The target is a nucleotide kinase from Bacillales.

Target sequence: MKKLIMMNGTMGVGKSTVSEQLTKQLKPSIYLDGDWCWKMNPWVFSEENKRMVLGNITYLLNAYLANSCFDYIIFCWVMHQEQIIEEILNRLHGDYELHKMTLMCREEVLRAHILHDVKKESVRSIQ

Starting antibody Fv, with heavy (HC) and light (LC) chains each numbered sequentially: VH: EVQLVESGGGLVQPGGSLRLSCAASGFTLSNSFTTWVRQAPGKGLEWVSVITLVGSTYYADSVKGRFTISRHNSKNTLFLQMNSLRAEDTAVYYCARAPGRRERFVWGQGTTVTVSS VL: DIQMTQSPSSLSASVGDRVTITCRASQSIGNDLNWYQQKPGKAPKLLIFAADRLYTGAPSRFSGSGSGTDFTLTISSLQPEDFATYYCQQTFSFSSRTFGQGTKLEIK

Predicted complex (target, then binder):
Amino acid sequence: MKKLIMMNGTMGVGKSTVSEQLTKQLKPSIYLDGDWCWKMNPWVFSEENKRMVLGNITYLLNAYLANSCFDYIIFCWVMHQEQIIEEILNRLHGDYELHKMTLMCREEVLRAHILHDVKKESVRSIQ
Amino acid sequence: EVQLVESGGGLVQPGGSLRLSCAASGFTLSNSFTTWVRQAPGKGLEWVSVITLVGSTYYADSVKGRFTISRHNSKNTLFLQMNSLRAEDTAVYYCARAPGRRERFVWGQGTTVTVSS
Amino acid sequence: DIQMTQSPSSLSASVGDRVTITCRASQSIGNDLNWYQQKPGKAPKLLIFAADRLYTGAPSRFSGSGSGTDFTLTISSLQPEDFATYYCQQTFSFSSRTFGQGTKLEIK
């Protein structure tokens, strides 16, 4: 049974780093970052482009689900609303087990970031 | 080998309740969108309810607040709890697997619900 | 809800005829449309999914076309076993799976 691992989270919470580590540890696997489908110049956030990007993501995920080489499909993207996840899943087909993960910045991690930024000036001055 | 089997239909009075079951075999029910669809005598197909892969539930306006879809993954069984039944709920009820496998669409054979005084 | 309107509501045809049935959606649904065949007393059978993809085991005389709002089911050469009722269904919405009202295909 193939496993689809959907890694959601806000920008800067380490979802890409975790996804890359999972890809290295889970074999055989394939990794898709949703931001790769937005590599355009200029960057235009339109309804037409949003539909195109969603279509491209679901096309790629379906291709990975159909390919016998992979047991793990890892998808990392910022999905602010639950309905984006439902939109993707509505268009996927094939046998797979869904593992949906949402990375949240824990209070301790956020506090460490704030302390690091304040200490960055002090630490650099001493060290 | 891939089957859906509905059960739990019968005769019930208006205002009554009934629980339909849909047992799946040959596939894992929770890996697909699964639905209830009904057909009144001499009428067309009417979508009733869906449960998504993440477990979200949605209902046709005609049944909202009265019907509840649920899925028991350990039993590989879909349920439809029907409360406050009305005469217009009289139909054959089918469970169906929405496309989650290209080659394995399934419909059950249906279970008949008759709401009559 | 997305309304699905089928045309015609009934149709008479002879064995060997080419038959077309249409389905119109109240808003664009891309290609997220299924076609089903149902015989009296039987559960529906899937014929076409994703507007134009033939389901495994469905006869090759069935074909689907269209995108957006207007869709067509075609039977290239009608066979005796094709007399049935046909339904379209949109799968565009994850929260609603509405059907057309059906087209009854009868022997002439």

All structures and binding changes here are computed, not measured.

## Design 1

If the binder undergoes HC Pro99→Asn and LC Ser93→Thr, its complex with the target is predicted to form far less readily. Originally, HC Pro99 only grazes target Leu92 and His93, and LC Ser93 target Asn90. The variant cannot be placed reliably, which such faint contacts do not explain. Proline may help shape its loop. The starting design remains the running best.

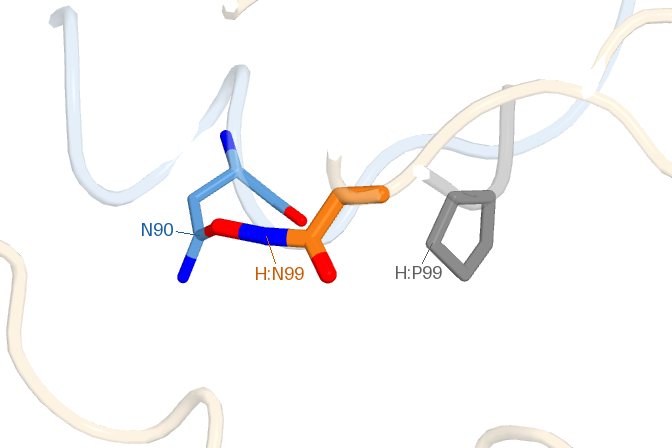
HC Pro99→Asn near target Asn90, with the old side chain gray, the new one orange and the target blue. Only one of the repeated predictions is pictured each time, with dashes for its possible hydrogen bonds; the text follows the consensus of the predictions, so the two can differ.

## Design 2

HC Arg102→Ser with HC Glu103→Asp yields a binder predicted to grip the target more firmly than the running best. The arginine brushes target His93, while the serine brushes both His93 and Gly94. Neither acid at HC 103 makes a lasting contact. A smaller side chain may fit better beside this target loop, though the contacts reveal little. Both mutations carry forward.

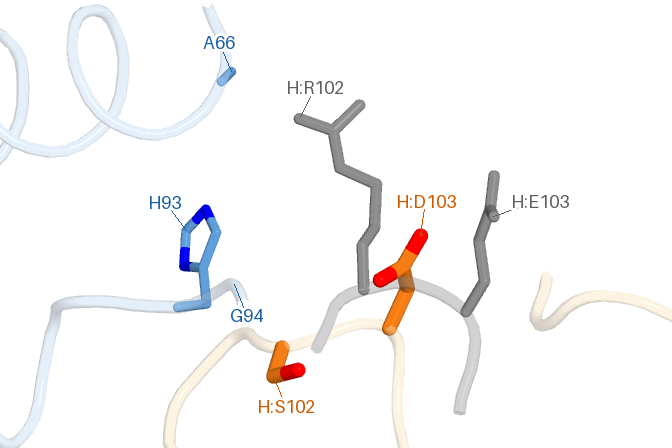
HC Arg102→Ser and Glu103→Asp with target Ala66, His93 and Gly94.

## Design 3

The HC Ser102→Tyr, LC Phe94→Gln variant is expected to bind much more weakly than the running best. LC Phe94 lies against Gln83, Glu86, Glu87 and Asn90 on a target helix, whereas the variant has no dependable placement. Polar glutamine may replace that packing poorly, or tyrosine may crowd the target loop. Neither is kept.

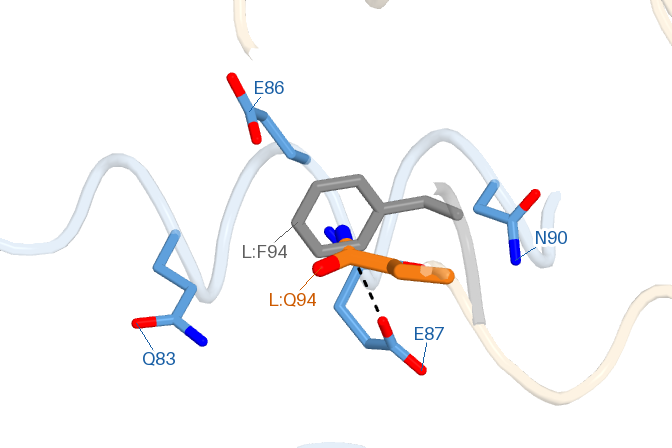
LC Phe94→Gln with target Gln83, Glu86, Glu87 and Asn90.

## Design 4

Together, HC Val54→His, Arg97→Lys and Gly100→Leu push predicted binding sharply downward. In the running best, HC Val54 rests on target Glu86, HC Arg97 forms a salt bridge with target Asp95, and HC Gly100 skims target Asn90. No convincing complex emerges for the variant, perhaps because of added bulk or a disturbed salt bridge. All three are dropped.

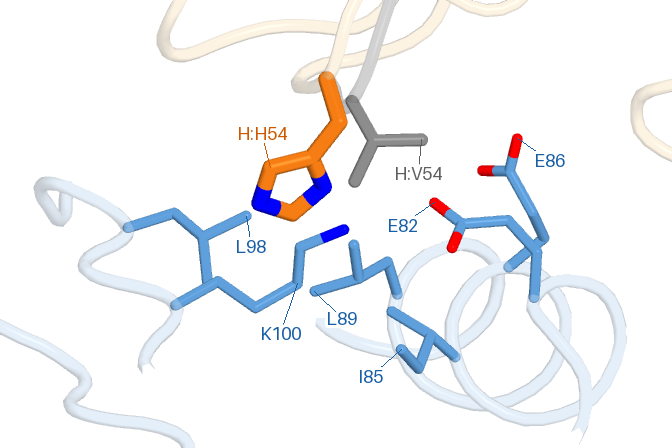
HC Val54→His, overlaid on the earlier pose, with target Glu82, Ile85, Glu86, Leu89, Leu98 and Lys100.

## Design 5

If the binder undergoes HC Arg104→Lys and LC Phe94→Leu, the complex is predicted to form about as readily as before. Lysine loses the arginine's salt bridge to target Asp95. Leucine still meets target Glu86 and Asn90 but gives up Gln83 and Glu87. This suggests that neither that bridge nor the aromatic ring is essential. The running best stands.

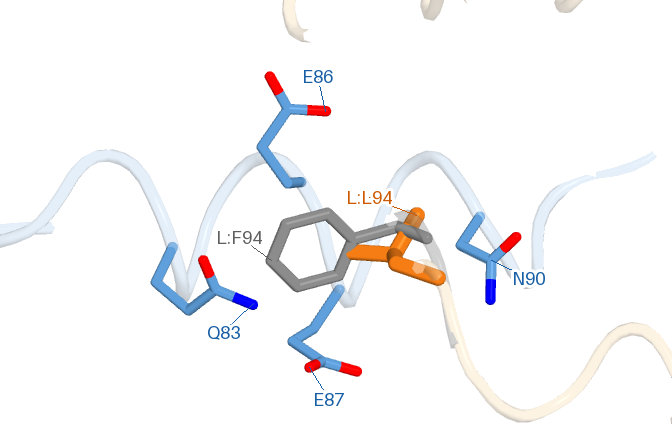
LC Phe94→Leu with target Gln83, Glu86, Glu87 and Asn90.

## Design 6

Combining HC Val54→Thr, Arg101→Gly and Ser102→Arg yields a binder with a looser predicted grip. Threonine keeps valine's packing against target Glu86 and adds a hydrogen bond. HC 101 still grazes target His93, while HC Arg102 now presses against it. Added contacts thus need not help. The return of a large residue at HC 102 is a plausible, unisolated cause. None is retained.

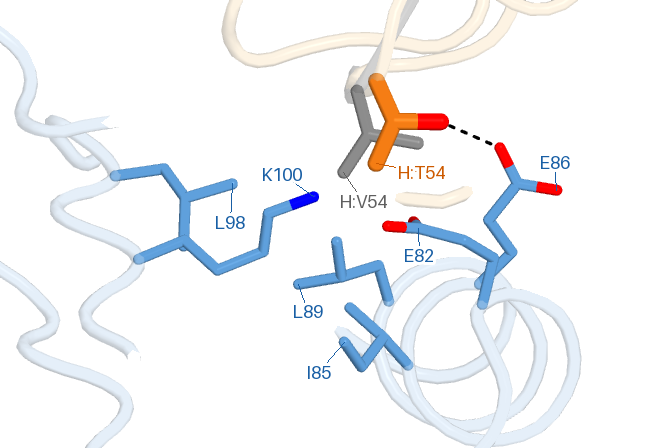
HC Val54→Thr with target Glu82, Ile85, Glu86, Leu89, Leu98 and Lys100.

## Design 7

The HC Ser102→Val, LC Phe94→Tyr variant is expected to bind on par with the running best. Tyrosine covers the same target helix residues as phenylalanine, as their shared ring would suggest. Valine loses only serine's faint touch on target His93 and Gly94. Both seem tolerated, but neither is adopted.

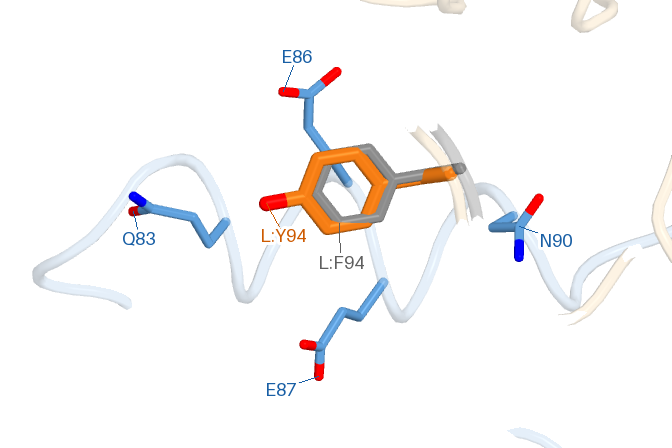
LC Phe94→Tyr with target Gln83, Glu86, Glu87 and Asn90.

## Design 8

Together, HC Phe33→Trp, HC Leu53→Asn and LC Phe94→Val push predicted binding upward. Tryptophan sets a broader ring on the same target residues, Leu89 and Asn90. Asparagine replaces leucine's glancing contacts with target Leu89, Tyr96 and Leu98 with a hydrogen bond to Tyr96. Valine keeps only the packing against target Asn90.

Meanwhile, HC Tyr58 takes over from HC Thr52 in packing against target Glu86. The larger ring and new hydrogen bond may drive the gain, but their effects cannot be separated. All three mutations join the running best.

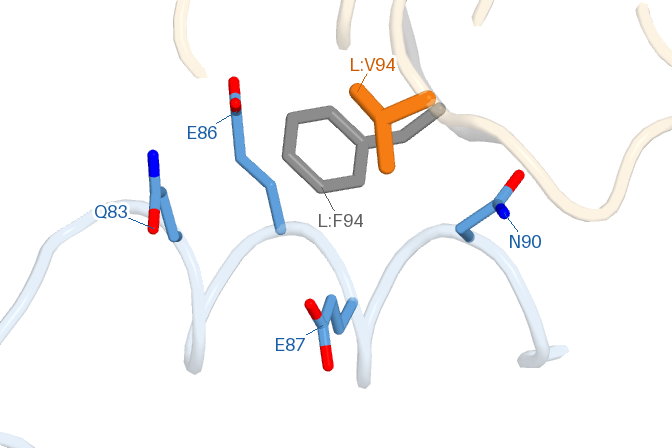
LC Phe94→Val with target Gln83, Glu86, Glu87 and Asn90.

## Design 9

If the binder undergoes HC Asn31→Asp and LC Phe92→Met, the complex is predicted to form less readily. Neutral asparagine sits against target Glu97, where aspartate brings two negative charges together. LC Phe92 leans on target Arg51 and hydrogen-bonds through its backbone to target Asn90 and Arg91, but methionine merely brushes Asn90. Repulsion and lost bonds probably outweigh new packing between HC Trp33 and target Glu86. Both mutations are discarded.

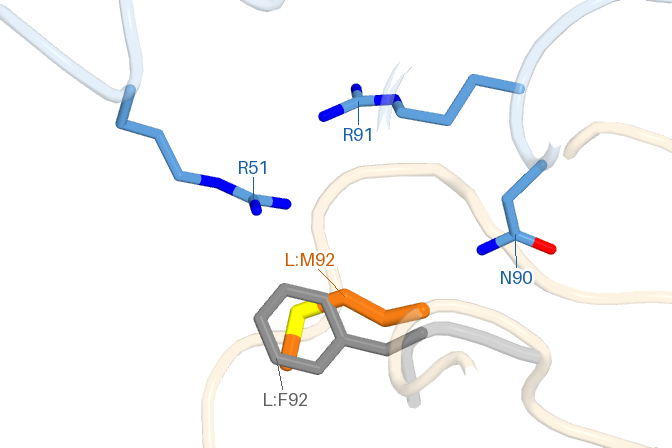
LC Phe92→Met with target Arg51, Asn90 and Arg91.

## Design 10

LC Asp32→Lys with LC Phe92→Leu yields a binder predicted to hold the target far less firmly. The aspartate forms a salt bridge with target Arg91, so lysine likely turns attraction into repulsion. Leucine may also unsettle the backbone hydrogen bonds made by LC Phe92. The variant's placement is too uncertain to check either idea, and the running best is unchanged.

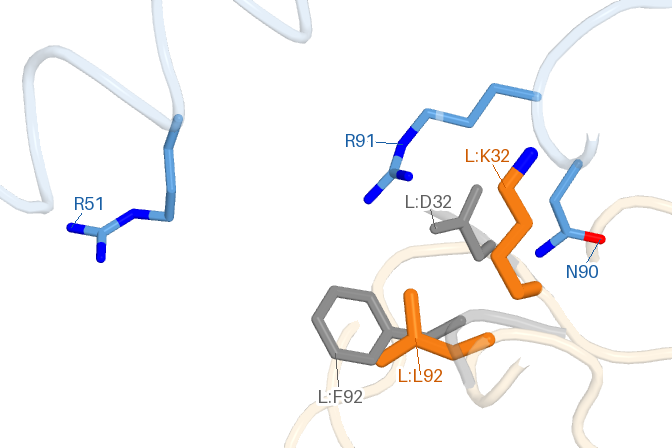
LC Phe92→Leu and Asp32→Lys with target Arg51, Asn90 and Arg91.

## Design 11

The HC Asn31→Gly, Val54→Ser, Arg101→Gln variant is expected to show weaker binding than the running best. Glycine gives up packing against target Glu97 and only skims Tyr96. Serine exchanges packing against target Glu86 for hydrogen bonds to Glu82 and Glu86. Glutamine exchanges packing against target His93 for hydrogen bonds to the backbone of Leu89 and Leu92.

Nearby, HC Thr52 and Ser56 settle against target Glu86 and the HC Gly100 backbone bonds to target His93, but HC Tyr58 loses its hydrogen bond to target Glu86. Polar groups must shed water to pair up, so the new bonds may not repay the losses. Nothing carries forward.

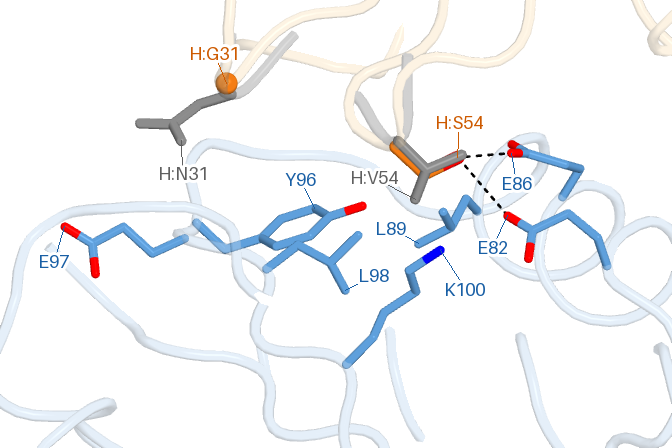
HC Val54→Ser and Asn31→Gly with target residues including Glu82, Glu86, Tyr96 and Glu97.

## Design 12

Basically, HC Gly100→Lys and Arg104→Gly push predicted binding downward. Where glycine grazes target His93, lysine hydrogen-bonds to the target backbone at Leu89, Asn90 and Leu92, and its own backbone pairs with Gly94. HC Arg101 replaces HC Arg104 in bridging to target Asp95, while LC Phe49 loses its packing against target His93. This rearrangement may cost more than the new bonds return. Neither mutation is kept.

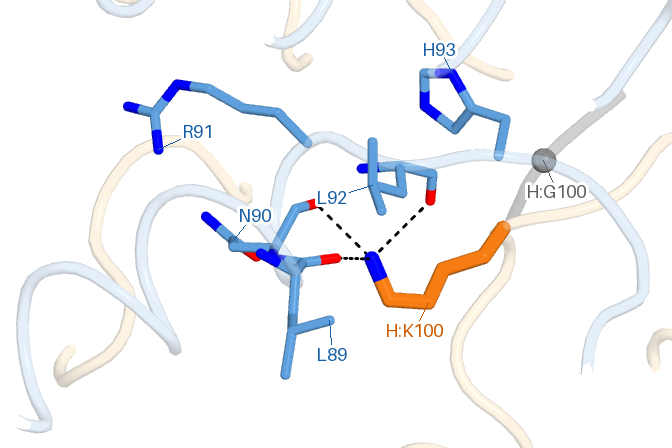
HC Gly100→Lys with target Leu89, Asn90, Arg91, Leu92 and His93.

## Design 13

If the binder undergoes HC Thr52→Asn and Arg101→Gly, the complex is predicted to form more readily. Asparagine preserves threonine's hydrogen bond to target Glu86. Arginine's packing against target His93 gives way to light contact with Leu92, His93 and Gly94, and LC Val94 gains packing against target Glu87.

The binder may seat itself better, though the contacts do not clearly explain the gain. HC Gly101 also appears in design 6, so it is no guarantee of improvement. Both mutations enter the running best.

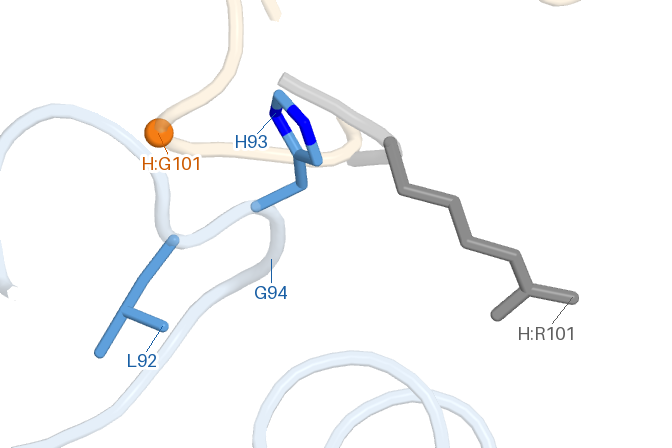
HC Arg101→Gly, with the old binder overlaid on the new pose, beside target Leu92, His93 and Gly94.

## Design 14

Combining HC Trp33→Phe, Asn52→Arg and Asn53→Tyr yields a binder with a much looser predicted grip. The mutations shrink the ring on target Leu89 and Asn90 and replace compact hydrogen-bond partners of target Glu86 and Tyr96 with bulky ones. Crowding could override arginine's attraction to the acid, but there is no trustworthy complex to inspect. The running best stays.

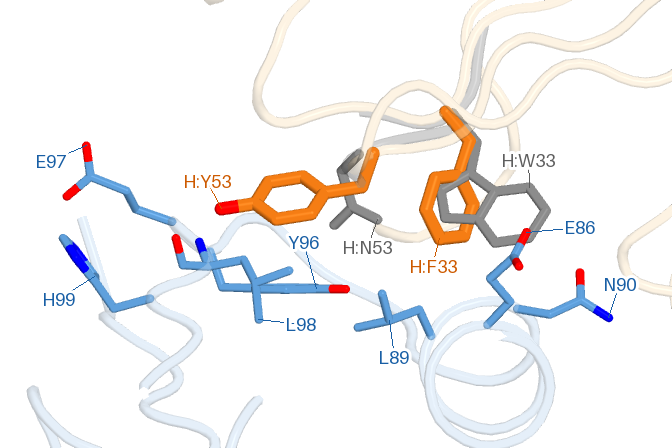
HC Asn53→Tyr and Trp33→Phe, overlaid on the earlier pose, with target residues including Glu86, Leu89, Asn90 and Tyr96.

## Design 15

The HC Asn52→Thr, Pro99→Arg variant is expected to bind more weakly than the running best. Either residue at HC 52 hydrogen-bonds to target Glu86. Proline has no persistent contact, whereas arginine lies against target Asp95 and forms a salt bridge with it. As in design 1, proline's hold on loop shape may matter, although the reversion at HC 52 could also be responsible. Both mutations are dropped.

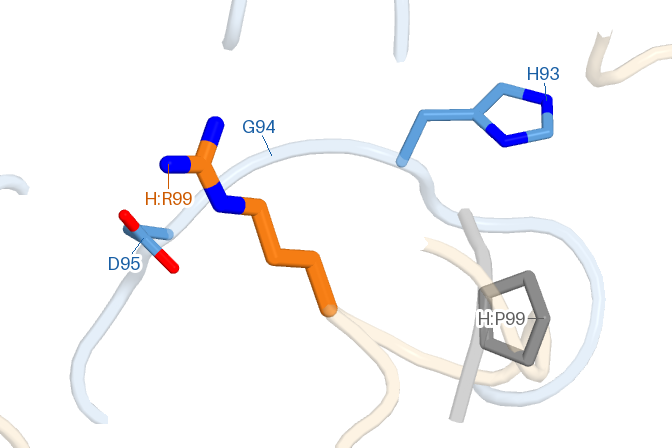
HC Pro99→Arg, with the old binder overlaid on the new pose, beside target His93, Gly94 and Asp95.

## What the predictions favor

The overall best is design 13, predicted to bind far better than the start, with a confidently modelled interface. It carries HC Phe33→Trp, Thr52→Asn, Leu53→Asn, Arg101→Gly, Arg102→Ser and Glu103→Asp, plus LC Phe94→Val.

Final sequence: VH: EVQLVESGGGLVQPGGSLRLSCAASGFTLSNSWTTWVRQAPGKGLEWVSVINNVGSTYYADSVKGRFTISRHNSKNTLFLQMNSLRAEDTAVYYCARAPGGSDRFVWGQGTTVTVSS VL: DIQMTQSPSSLSASVGDRVTITCRASQSIGNDLNWYQQKPGKAPKLLIFAADRLYTGAPSRFSGSGSGTDFTLTISSLQPEDFATYYCQQTFSVSSRTFGQGTKLEIK

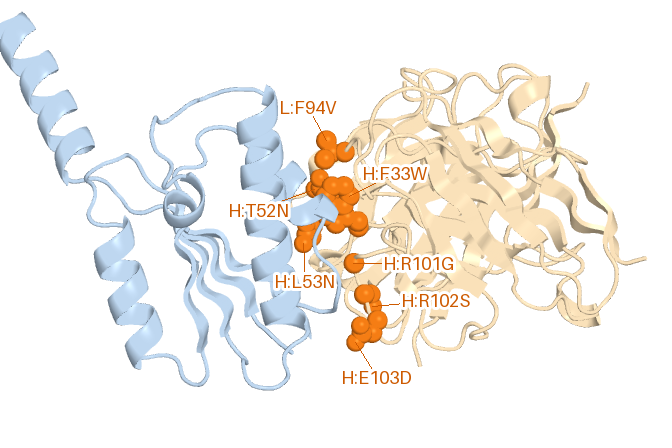
The final complex, with the target pale blue, the binder pale orange and side chains that differ from the start as orange spheres.

On the target helix, the predictions favor neutral hydrogen-bond donors around Glu86, supplied by HC Asn52, Ser56 and Tyr58, with nonpolar HC Val54 alongside. Target Leu89 and Asn90 take an aromatic ring, HC Trp33. Target Asn90 also bonds to LC Arg97 and the backbones of LC Thr91 and Phe92, while target Arg91 pairs with acidic LC Asp32. LC 94 accepts aliphatic or aromatic side chains.

Along the following loop and strand, target His93 meets LC Phe49 and the HC Gly100 backbone. Target Asp95 pairs with HC Arg97, Ser102 and Arg104, though the last seems replaceable. Compact, neutral HC Asn53 and Asn31 suit target Tyr96 and Glu97, respectively.

The predictions favor keeping HC Pro99 and LC Phe92, with small residues at HC 100 to 102. They disfavor like charges beside target Arg91 or Glu97, bulk at HC 52 and 53, and polar replacements at HC 54 or glutamine at LC 94. Because every design changes several residues, these preferences are inferred from combinations.